User: The target is hemerythrin from Terasakiella.

Target sequence: MIKIEWDDYLATGIDVIDMDHKILLGLINQVFDVGVEKDDAKLTLILESLADYVDEHFKREEILMQICGYKNLEEHKEKHRKITETVQGLFKIYQTNPALVNIDGFQTFLADWLPTHILNEDHGYKDTLLANRDLIEMVKDRI

Starting binder: DEDAIEILRRIAVDFLESGDFDEEDLMILRFFVPFFRRALARSDDDDDDLRELLDLLREALDKIERRRRARQ

Backbone model:
């Protein structure tokens, strides 16, 4: 298992998205911390939070990409679908038969995947979203 | 359990049917092959669904690795 440190090179420049990425990084690091302790109840709570937050974060990204007219939205959504199904599928297997899930391997996979996805995919939308900062601020102000 | 296996089977089938694989696809497949090999070693011997899924994931990974070597 590997801990990930936030570094400014990961930043998209979109504050709400960068905050999401920091929170996801923190959840992946908590899987590391709790996995070392072998506390099954805490691990279940962290994995559930991770699965829920991943889904919420992707929906937020996809809304912003859609309203800003990002040209590769559908391709990006497909990558989100694949990882969401991976995380949710593994969590369902964990709930049914936790002995089948290698938590160390799963945490290491996520720790490698998140920076790769940010740099290879999320940075692709930077120019489009930053050019539409007014639209993004309009969504952020809704309650 | 049946829902989780179905989700993962669709992922494997999507990879096999896709013409383009990238670094994220490879990361997912490299994680799943050892995961399911270990799951088979720990499960009942008659879990044909899990064995079939492992075979699909192995085939997908082999296809991607062969393509990456050909691009070099």
């Amino acid at each position: 298992m590997i801990k990930i440190e936030w570094d400014d090179y990961l930043a998209t420049g979109i504050d709400v998205i960068d905050m999401d990425h920091k929170i996801l990084l923190g959840l992946i690091n908590q899987v590391f911390d709790v996995g070392v302790e072998k506390d099954d109840a805490k691990l279940t709570l962290i994995l559930e939070s991770l699965a829920d937050y991943v889904d919420e974060h992707f929906k937020r990204e996809e809304i912003l990409m859609q309203i800003c007219g990002y040209k590769n939205l559908e391709e990006h959504k497909e990558k989100h679908r694949k990882i969401t199904e991976t995380v949710q599928g593994l969590f369902k297997i964990y709930q049914t038969n936790p002995a089948l899930v290698n938590i160390d391997g799963f945490q290491t996979f996520l720790a490698d995947w998140l920076p790769t996805h940010i740099l290879n995919e999320d940075h692709g939308y930077k120019d489009t979203l930053l050019a539409n900062r007014d639209l993004i601020e309009m969504v952020k102000d809704r309650i | 359990d049946e829902d989780a296996i179905e989700i993962l089977r669709r992922i494997a089938v999507d990879f096999l049917e896709s013409g383009d694989f990238d670094e994220e696809d490879l990361m997912i497949l490299r994680f799943f092959v050892p995961f399911f090999r270990r799951a088979l070693a720990r499960s009942d011997d008659d879990d044909d669904d899990l064995r079939e899924l492992l075979d699909l994931l192995r085939e997908a990974l082999d296809k991607i690795e062969r393509r990456r070597r050909a691009r070099q």

Expert: All structures and binding outcomes here are computed predictions, with no experimental measurements behind them.

User: If the binder gets L8F+R42I, does predicted binding suffer?

Expert: No, it improves, and this becomes the working design. Binder L8 touches only target I93, whereas the larger F8 also covers T86 and G89. I42 trades a hydrogen bond to the target's A99 backbone for packing on L100, while binder R38 picks up backbone bonds to both. Broader nonpolar contact probably helps, though neither mutation is tested alone.

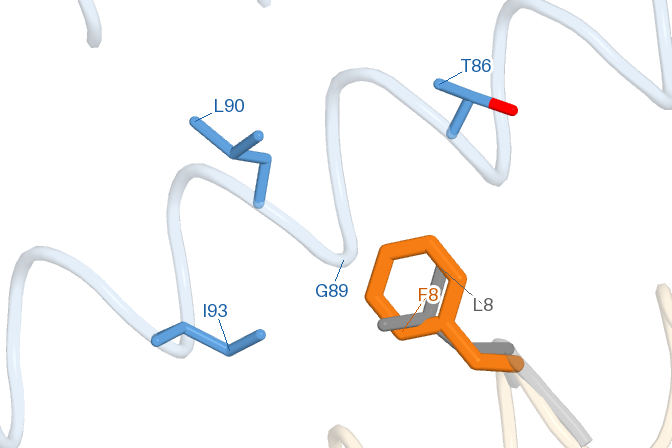
L8F beside target T86, G89, L90 and I93, with the old side chain gray, the new one orange and target residues blue. In every panel, a dashed line is a polar contact in that particular model; the text counts only contacts that most of the models share.

User: Does I11F+F31D give the target a stronger predicted partner?

Expert: No, a far weaker one, with no reliable bound arrangement. Binder I11 rests against target E85, and F31 fills a patch formed by target L90, G105, F106 and F109. Burying a charged aspartate there is probably costly, though the bulkier F11 may contribute.

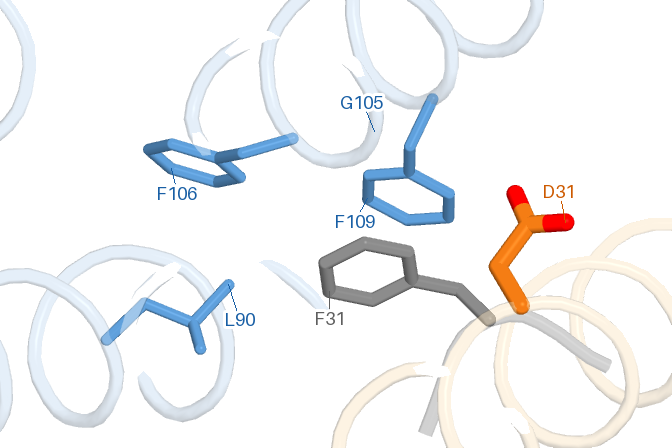
F31D with target L90, G105, F106 and F109.

User: Does F8Y+E24V make the binder stick better in the model?

Expert: No, much worse. Binder Y8 adds hydrogen bonds to the target backbone at T86 and L90, but V24 cannot make those that E24 forms with target W113 and H117. Their loss, or the difficulty of fitting a hydroxyl at position 8, could be responsible.

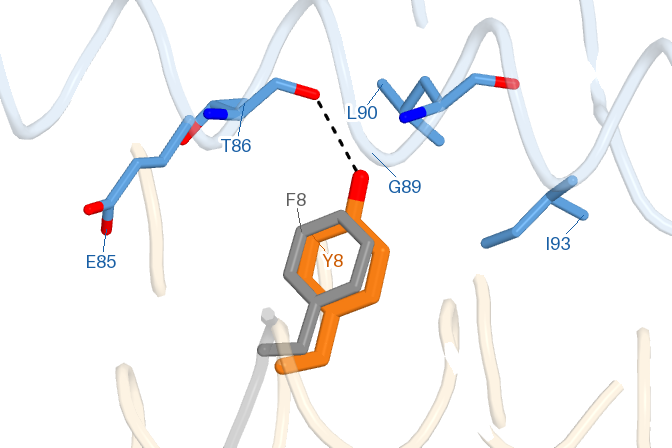
F8Y with target E85, T86, G89, L90 and I93.

User: Is the predicted effect of D14S enhancing, neutral or detrimental?

Expert: Neutral, so it is not kept. Binder D14 forms a salt bridge with target R81 but sits near the like-charged E78 and E85. Serine gives up both attraction and repulsion, which may roughly cancel.

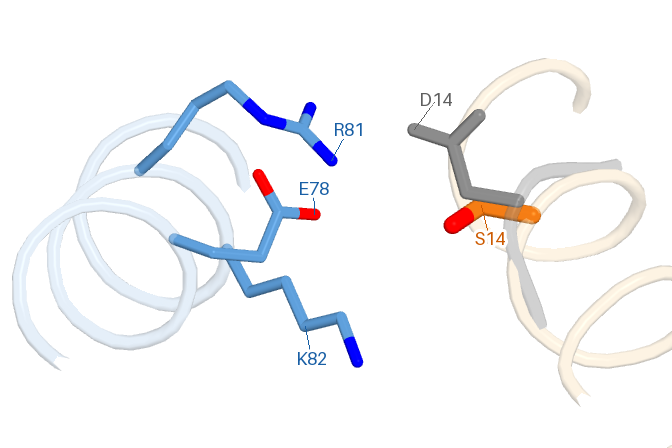
D14S with target E78, R81 and K82.

User: Does D14E+D22E show enhanced predicted affinity over the working design?

Expert: No, comparable, and the working design stays. Binder E14 keeps the bridge to target R81 while escaping the nearby acids. E22 loses the bridge to target K79 and remains near E121, so gain and loss may offset each other.

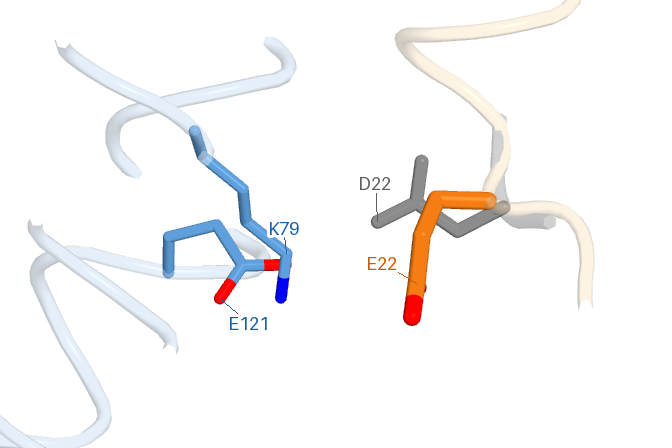
D22E with target K79 and E121.

User: With D1S+R38S, would modelled binding suffer?

Expert: Yes, it would. Binder position 1 only grazes the target either way. The short S38 loses arginine's hydrogen bonds to the target backbone at A99 and L100, with nothing replacing them, which seems the likelier cause.

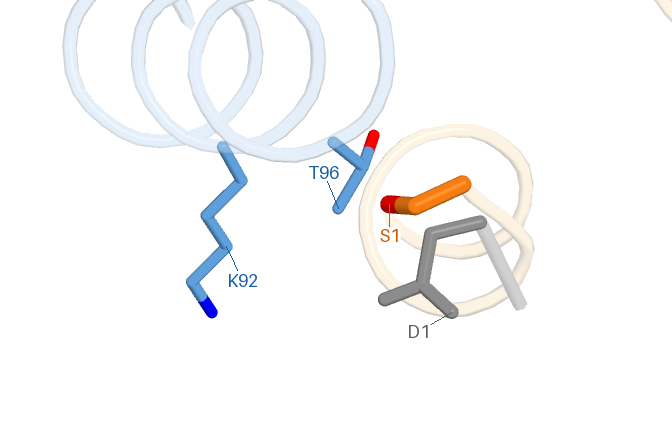
D1S with target K92 and T96.

User: Is I11K+M27Y predicted to make a stronger partner?

Expert: No, a much weaker one, and the model cannot place it confidently. Binder I11 lies against target E85, while the flexible M27 fits against target D112, W113 and T116. A rigid tyrosine may not fit there, but its effect cannot be separated from the lysine's.

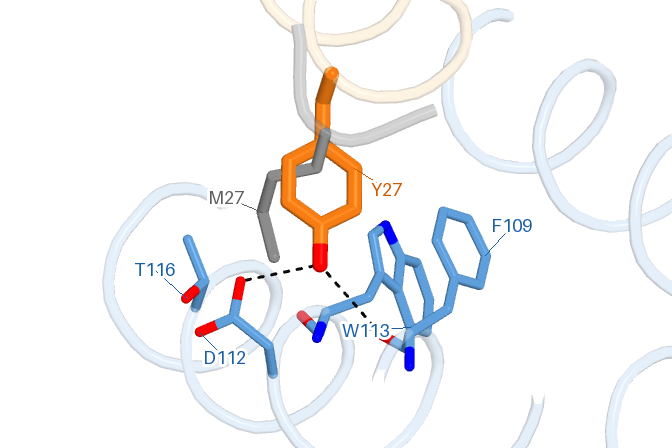
M27Y with target F109, D112, W113 and T116.

User: Should I expect D22E+F32L+F36Y+A39F to stick better?

Expert: No, predicted binding is worse. Binder E22 keeps its bridge to target K79 this time, Y36 stays on I93, and F39 gains packing on L100. However, L32 loses target L90, and binder F8 comes away from T86, G89 and I93. The added bulk may displace the first helix.

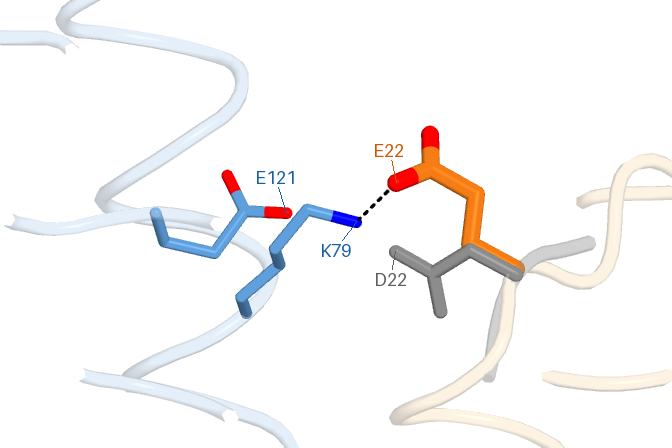
D22E with target K79 and E121.

User: How would you classify the predicted effect of D14Q+D22W+E24T+A39M?

Expert: Detrimental. Binder Q14 and W22 replace salt bridges to target R81 and K79 with a hydrogen bond and packing. T24 bonds to target E121 instead of W113 and H117, and M39 reaches L100. Binder F8, F31 and F35 each lose nonpolar contact, so the new interactions may come at the expense of the central fit.

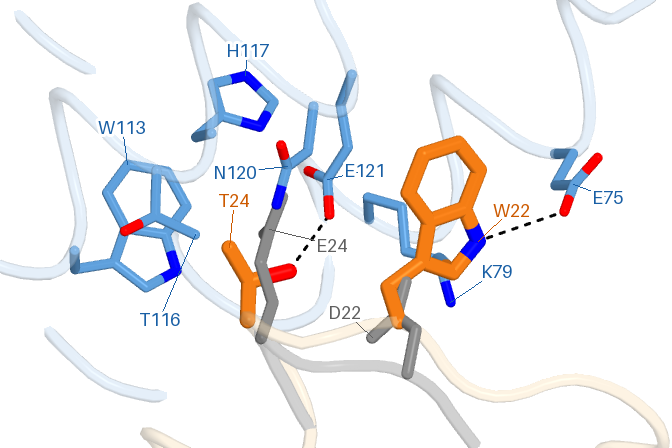
E24T and D22W with target E75, K79, W113, H117 and E121.

User: Does F15I+E24D+I28V+I42F show enhanced affinity in the prediction?

Expert: No, greatly diminished. Binder I15 loses the ring's contact with target K82, and the shorter D24 bonds to W113 but no longer to H117. V28 and F42 stay on target F109 and L100, respectively. Shortened side chains plausibly loosen the fit, though no single mutation can be blamed.

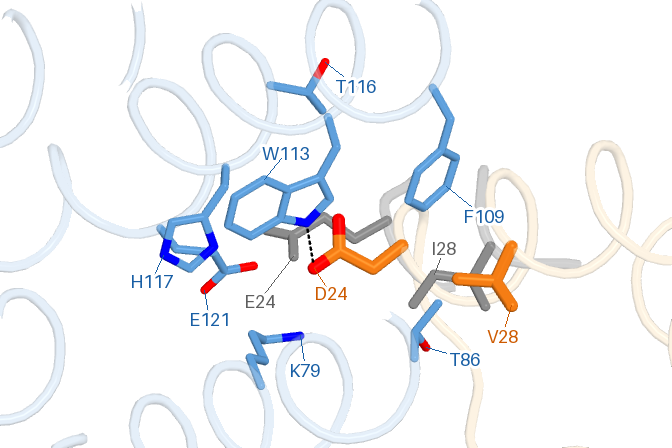
E24D and I28V with target F109, W113, H117 and E121.

User: If D14E+F15Y is made, does predicted binding suffer?

Expert: No, it improves, and both mutations enter the working design. Binder E14 keeps the bridge to target R81 and avoids E85, though it stays near E78. Y15 rests on target K82 as phenylalanine does, and binder D1 gains a bridge to K92. Reduced repulsion may help, but these contacts do not clearly explain the gain.

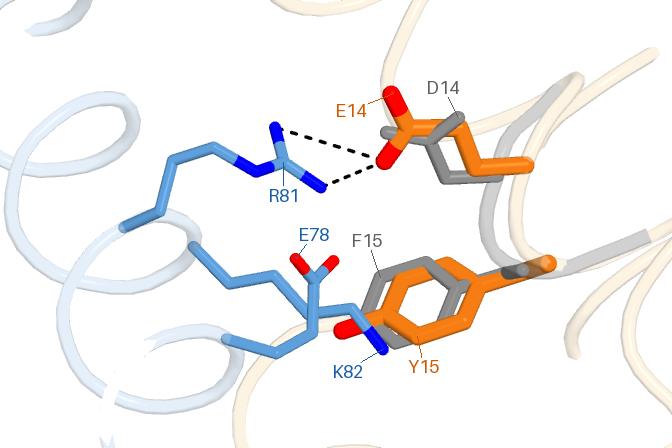
D14E and F15Y with target E78, R81 and K82.

User: Does F35Q give the target a stronger partner in the model?

Expert: Yes, a stronger one, and it is carried forward. Binder F35 packs against target L90, I93 and V101. Glutamine keeps the L90 contact and hydrogen-bonds to the backbone of L100 and N102. A ring cannot make such bonds, so the amide probably suits the exposed backbone around this target loop better.

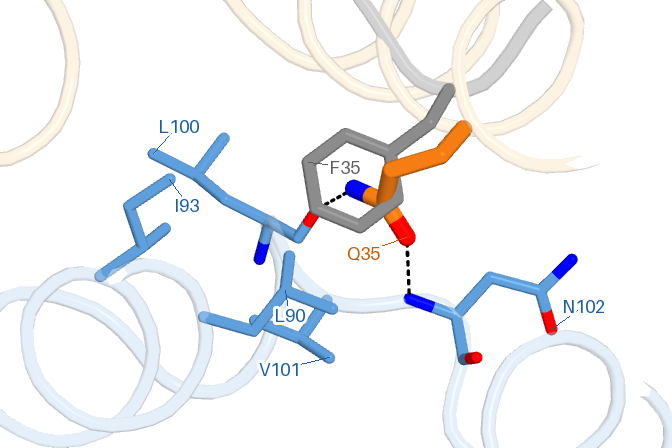
F35Q with target L90, I93, L100, V101 and N102.

User: Does S43T improve predicted binding?

Expert: No, it stays roughly where it was, and S43 remains. Either binder residue only brushes target L100, so the extra methyl group apparently has little to act on.

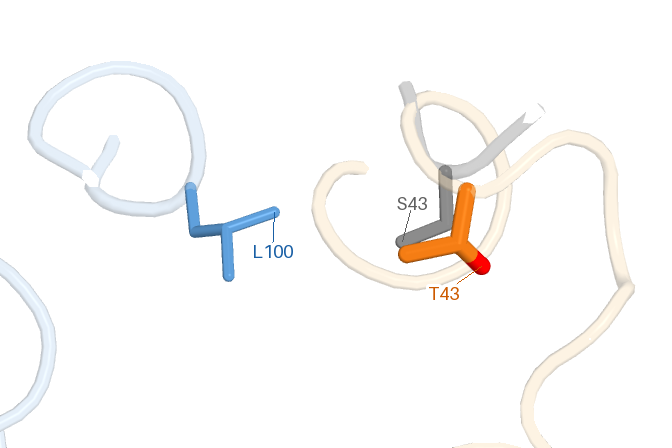
S43T with target L100.

User: Is A4Y+I11N+F36S+A39L enhancing, neutral or detrimental in the model?

Expert: Strongly detrimental. Binder Y4 keeps target I93 but loses alanine's contact with G89, and S36 gives up the ring's packing on I93. L39 adds I93 to its L100 contact, while N11, like isoleucine, hardly engages the target. Disturbed packing around G89 and I93 is a plausible cause.

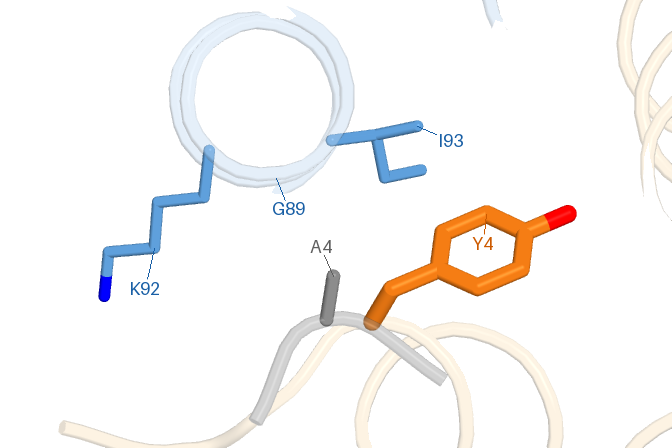
A4Y with target G89, K92 and I93.

User: Does I11R+V13R+F32L+R38D show enhanced predicted affinity?

Expert: Yes, enhanced, and it becomes the working design. Where binder I11 makes little contact, R11 forms a salt bridge with target E85, packs on K82 and bonds to its backbone, despite the nearby R81. R13 has no lasting contact, while L32 and D38 loosen their hold on target T86 and N102, respectively. R11 is the likeliest contributor, though it is not isolated. Binder R38 may be dispensable now that Q35 bonds to the same loop.

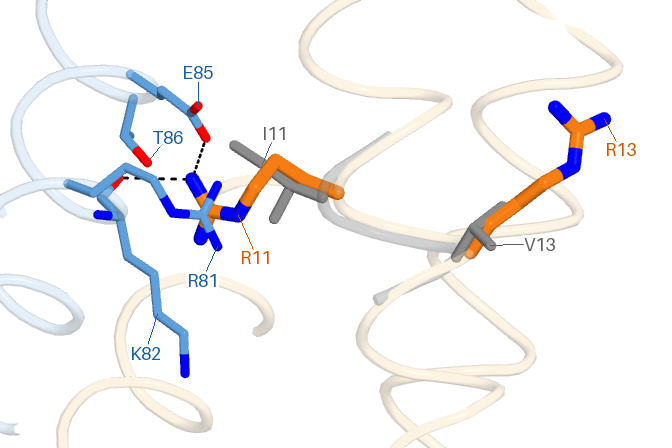
I11R and V13R with target R81, K82, E85 and T86.

User: With R9I+L53S, would predicted binding suffer?

Expert: Yes, severely. Neither binder position has steady target contact before or after, so direct contacts do not explain it. Serine in the third helix may weaken the binder's own core, and binder A4 and I7 do lose their packing on the target.

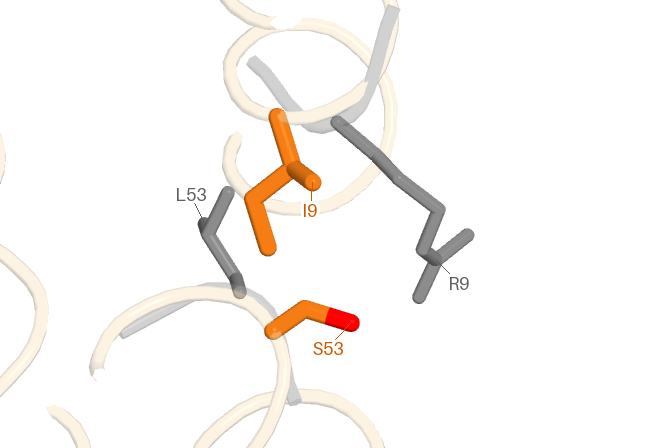
R9I and L53S, with the old binder laid onto the new pose and no target residue close enough to draw.

User: Does D1P+Q35R make a stronger predicted partner?

Expert: No, a weaker one. Binder P1 loses only a glancing contact with target K92. R35 gives up glutamine's packing on target L90 and its backbone bonds to L100 and N102, probably because the longer, charged side chain fits that site poorly.

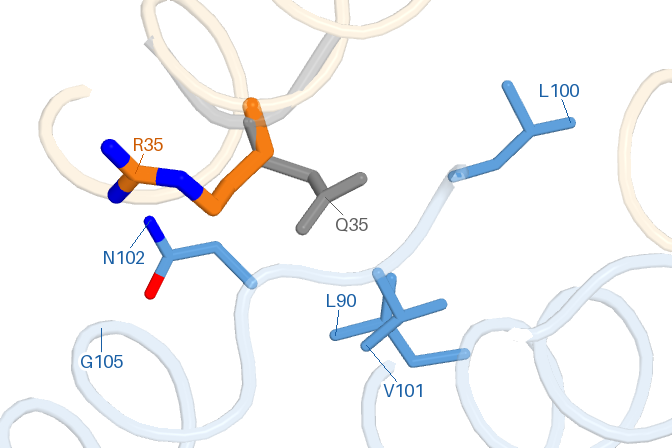
Q35R with target L90, L100, V101, N102 and G105.

User: Which design is best overall, and what does this target want from a binder?

Expert: The best combines L8F+I11R+V13R+D14E+F15Y+F32L+F35Q+R38D+R42I. It is predicted to bind far better than the start, with a confidently modelled interface.

Final binder: DEDAIEIFRRRAREYLESGDFDEEDLMILRFLVPQFRDALAISDDDDDDLRELLDLLREALDKIERRRRARQ

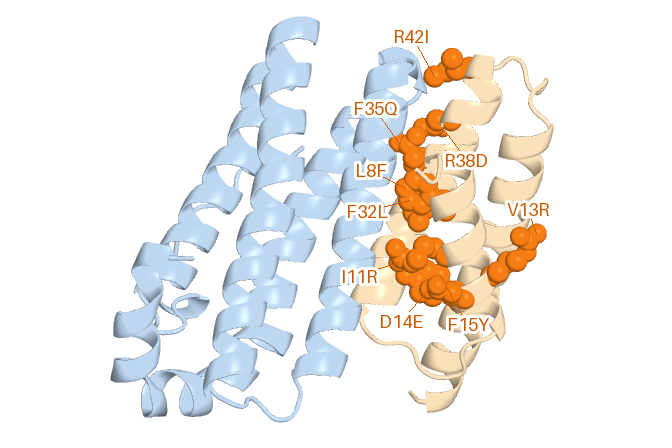
The final complex, with the target pale blue, the binder pale orange and side chains that differ from the start as orange spheres.

The predictions favor a nonpolar center. Binder F8 covers target T86, G89, L90 and I93, flanked by a small A4 and an aromatic F36. Binder F31 sits on target L90, F106 and F109, with M27 and I28 extending the packing toward W113 and I83, and I42 resting on L100.

Around that center, they favor polar side chains with the right reach. Binder Q35, the only gain tested alone, bonds to the target backbone at L100 and N102. Binder E24 bonds to target W113 and H117, and R11 pairs with target E85. Binder E14, D22 and D25 meet target R81, K79 and K82, respectively, although position 14 also tolerates serine.

The predictions argue against charge at binder positions 31 and 35, bulky rings at 4 and 27, tyrosine at 8, shorter side chains at 24 and 36, and polar replacements in the binder's likely core. These warnings all come from combined mutations, so each is an inference.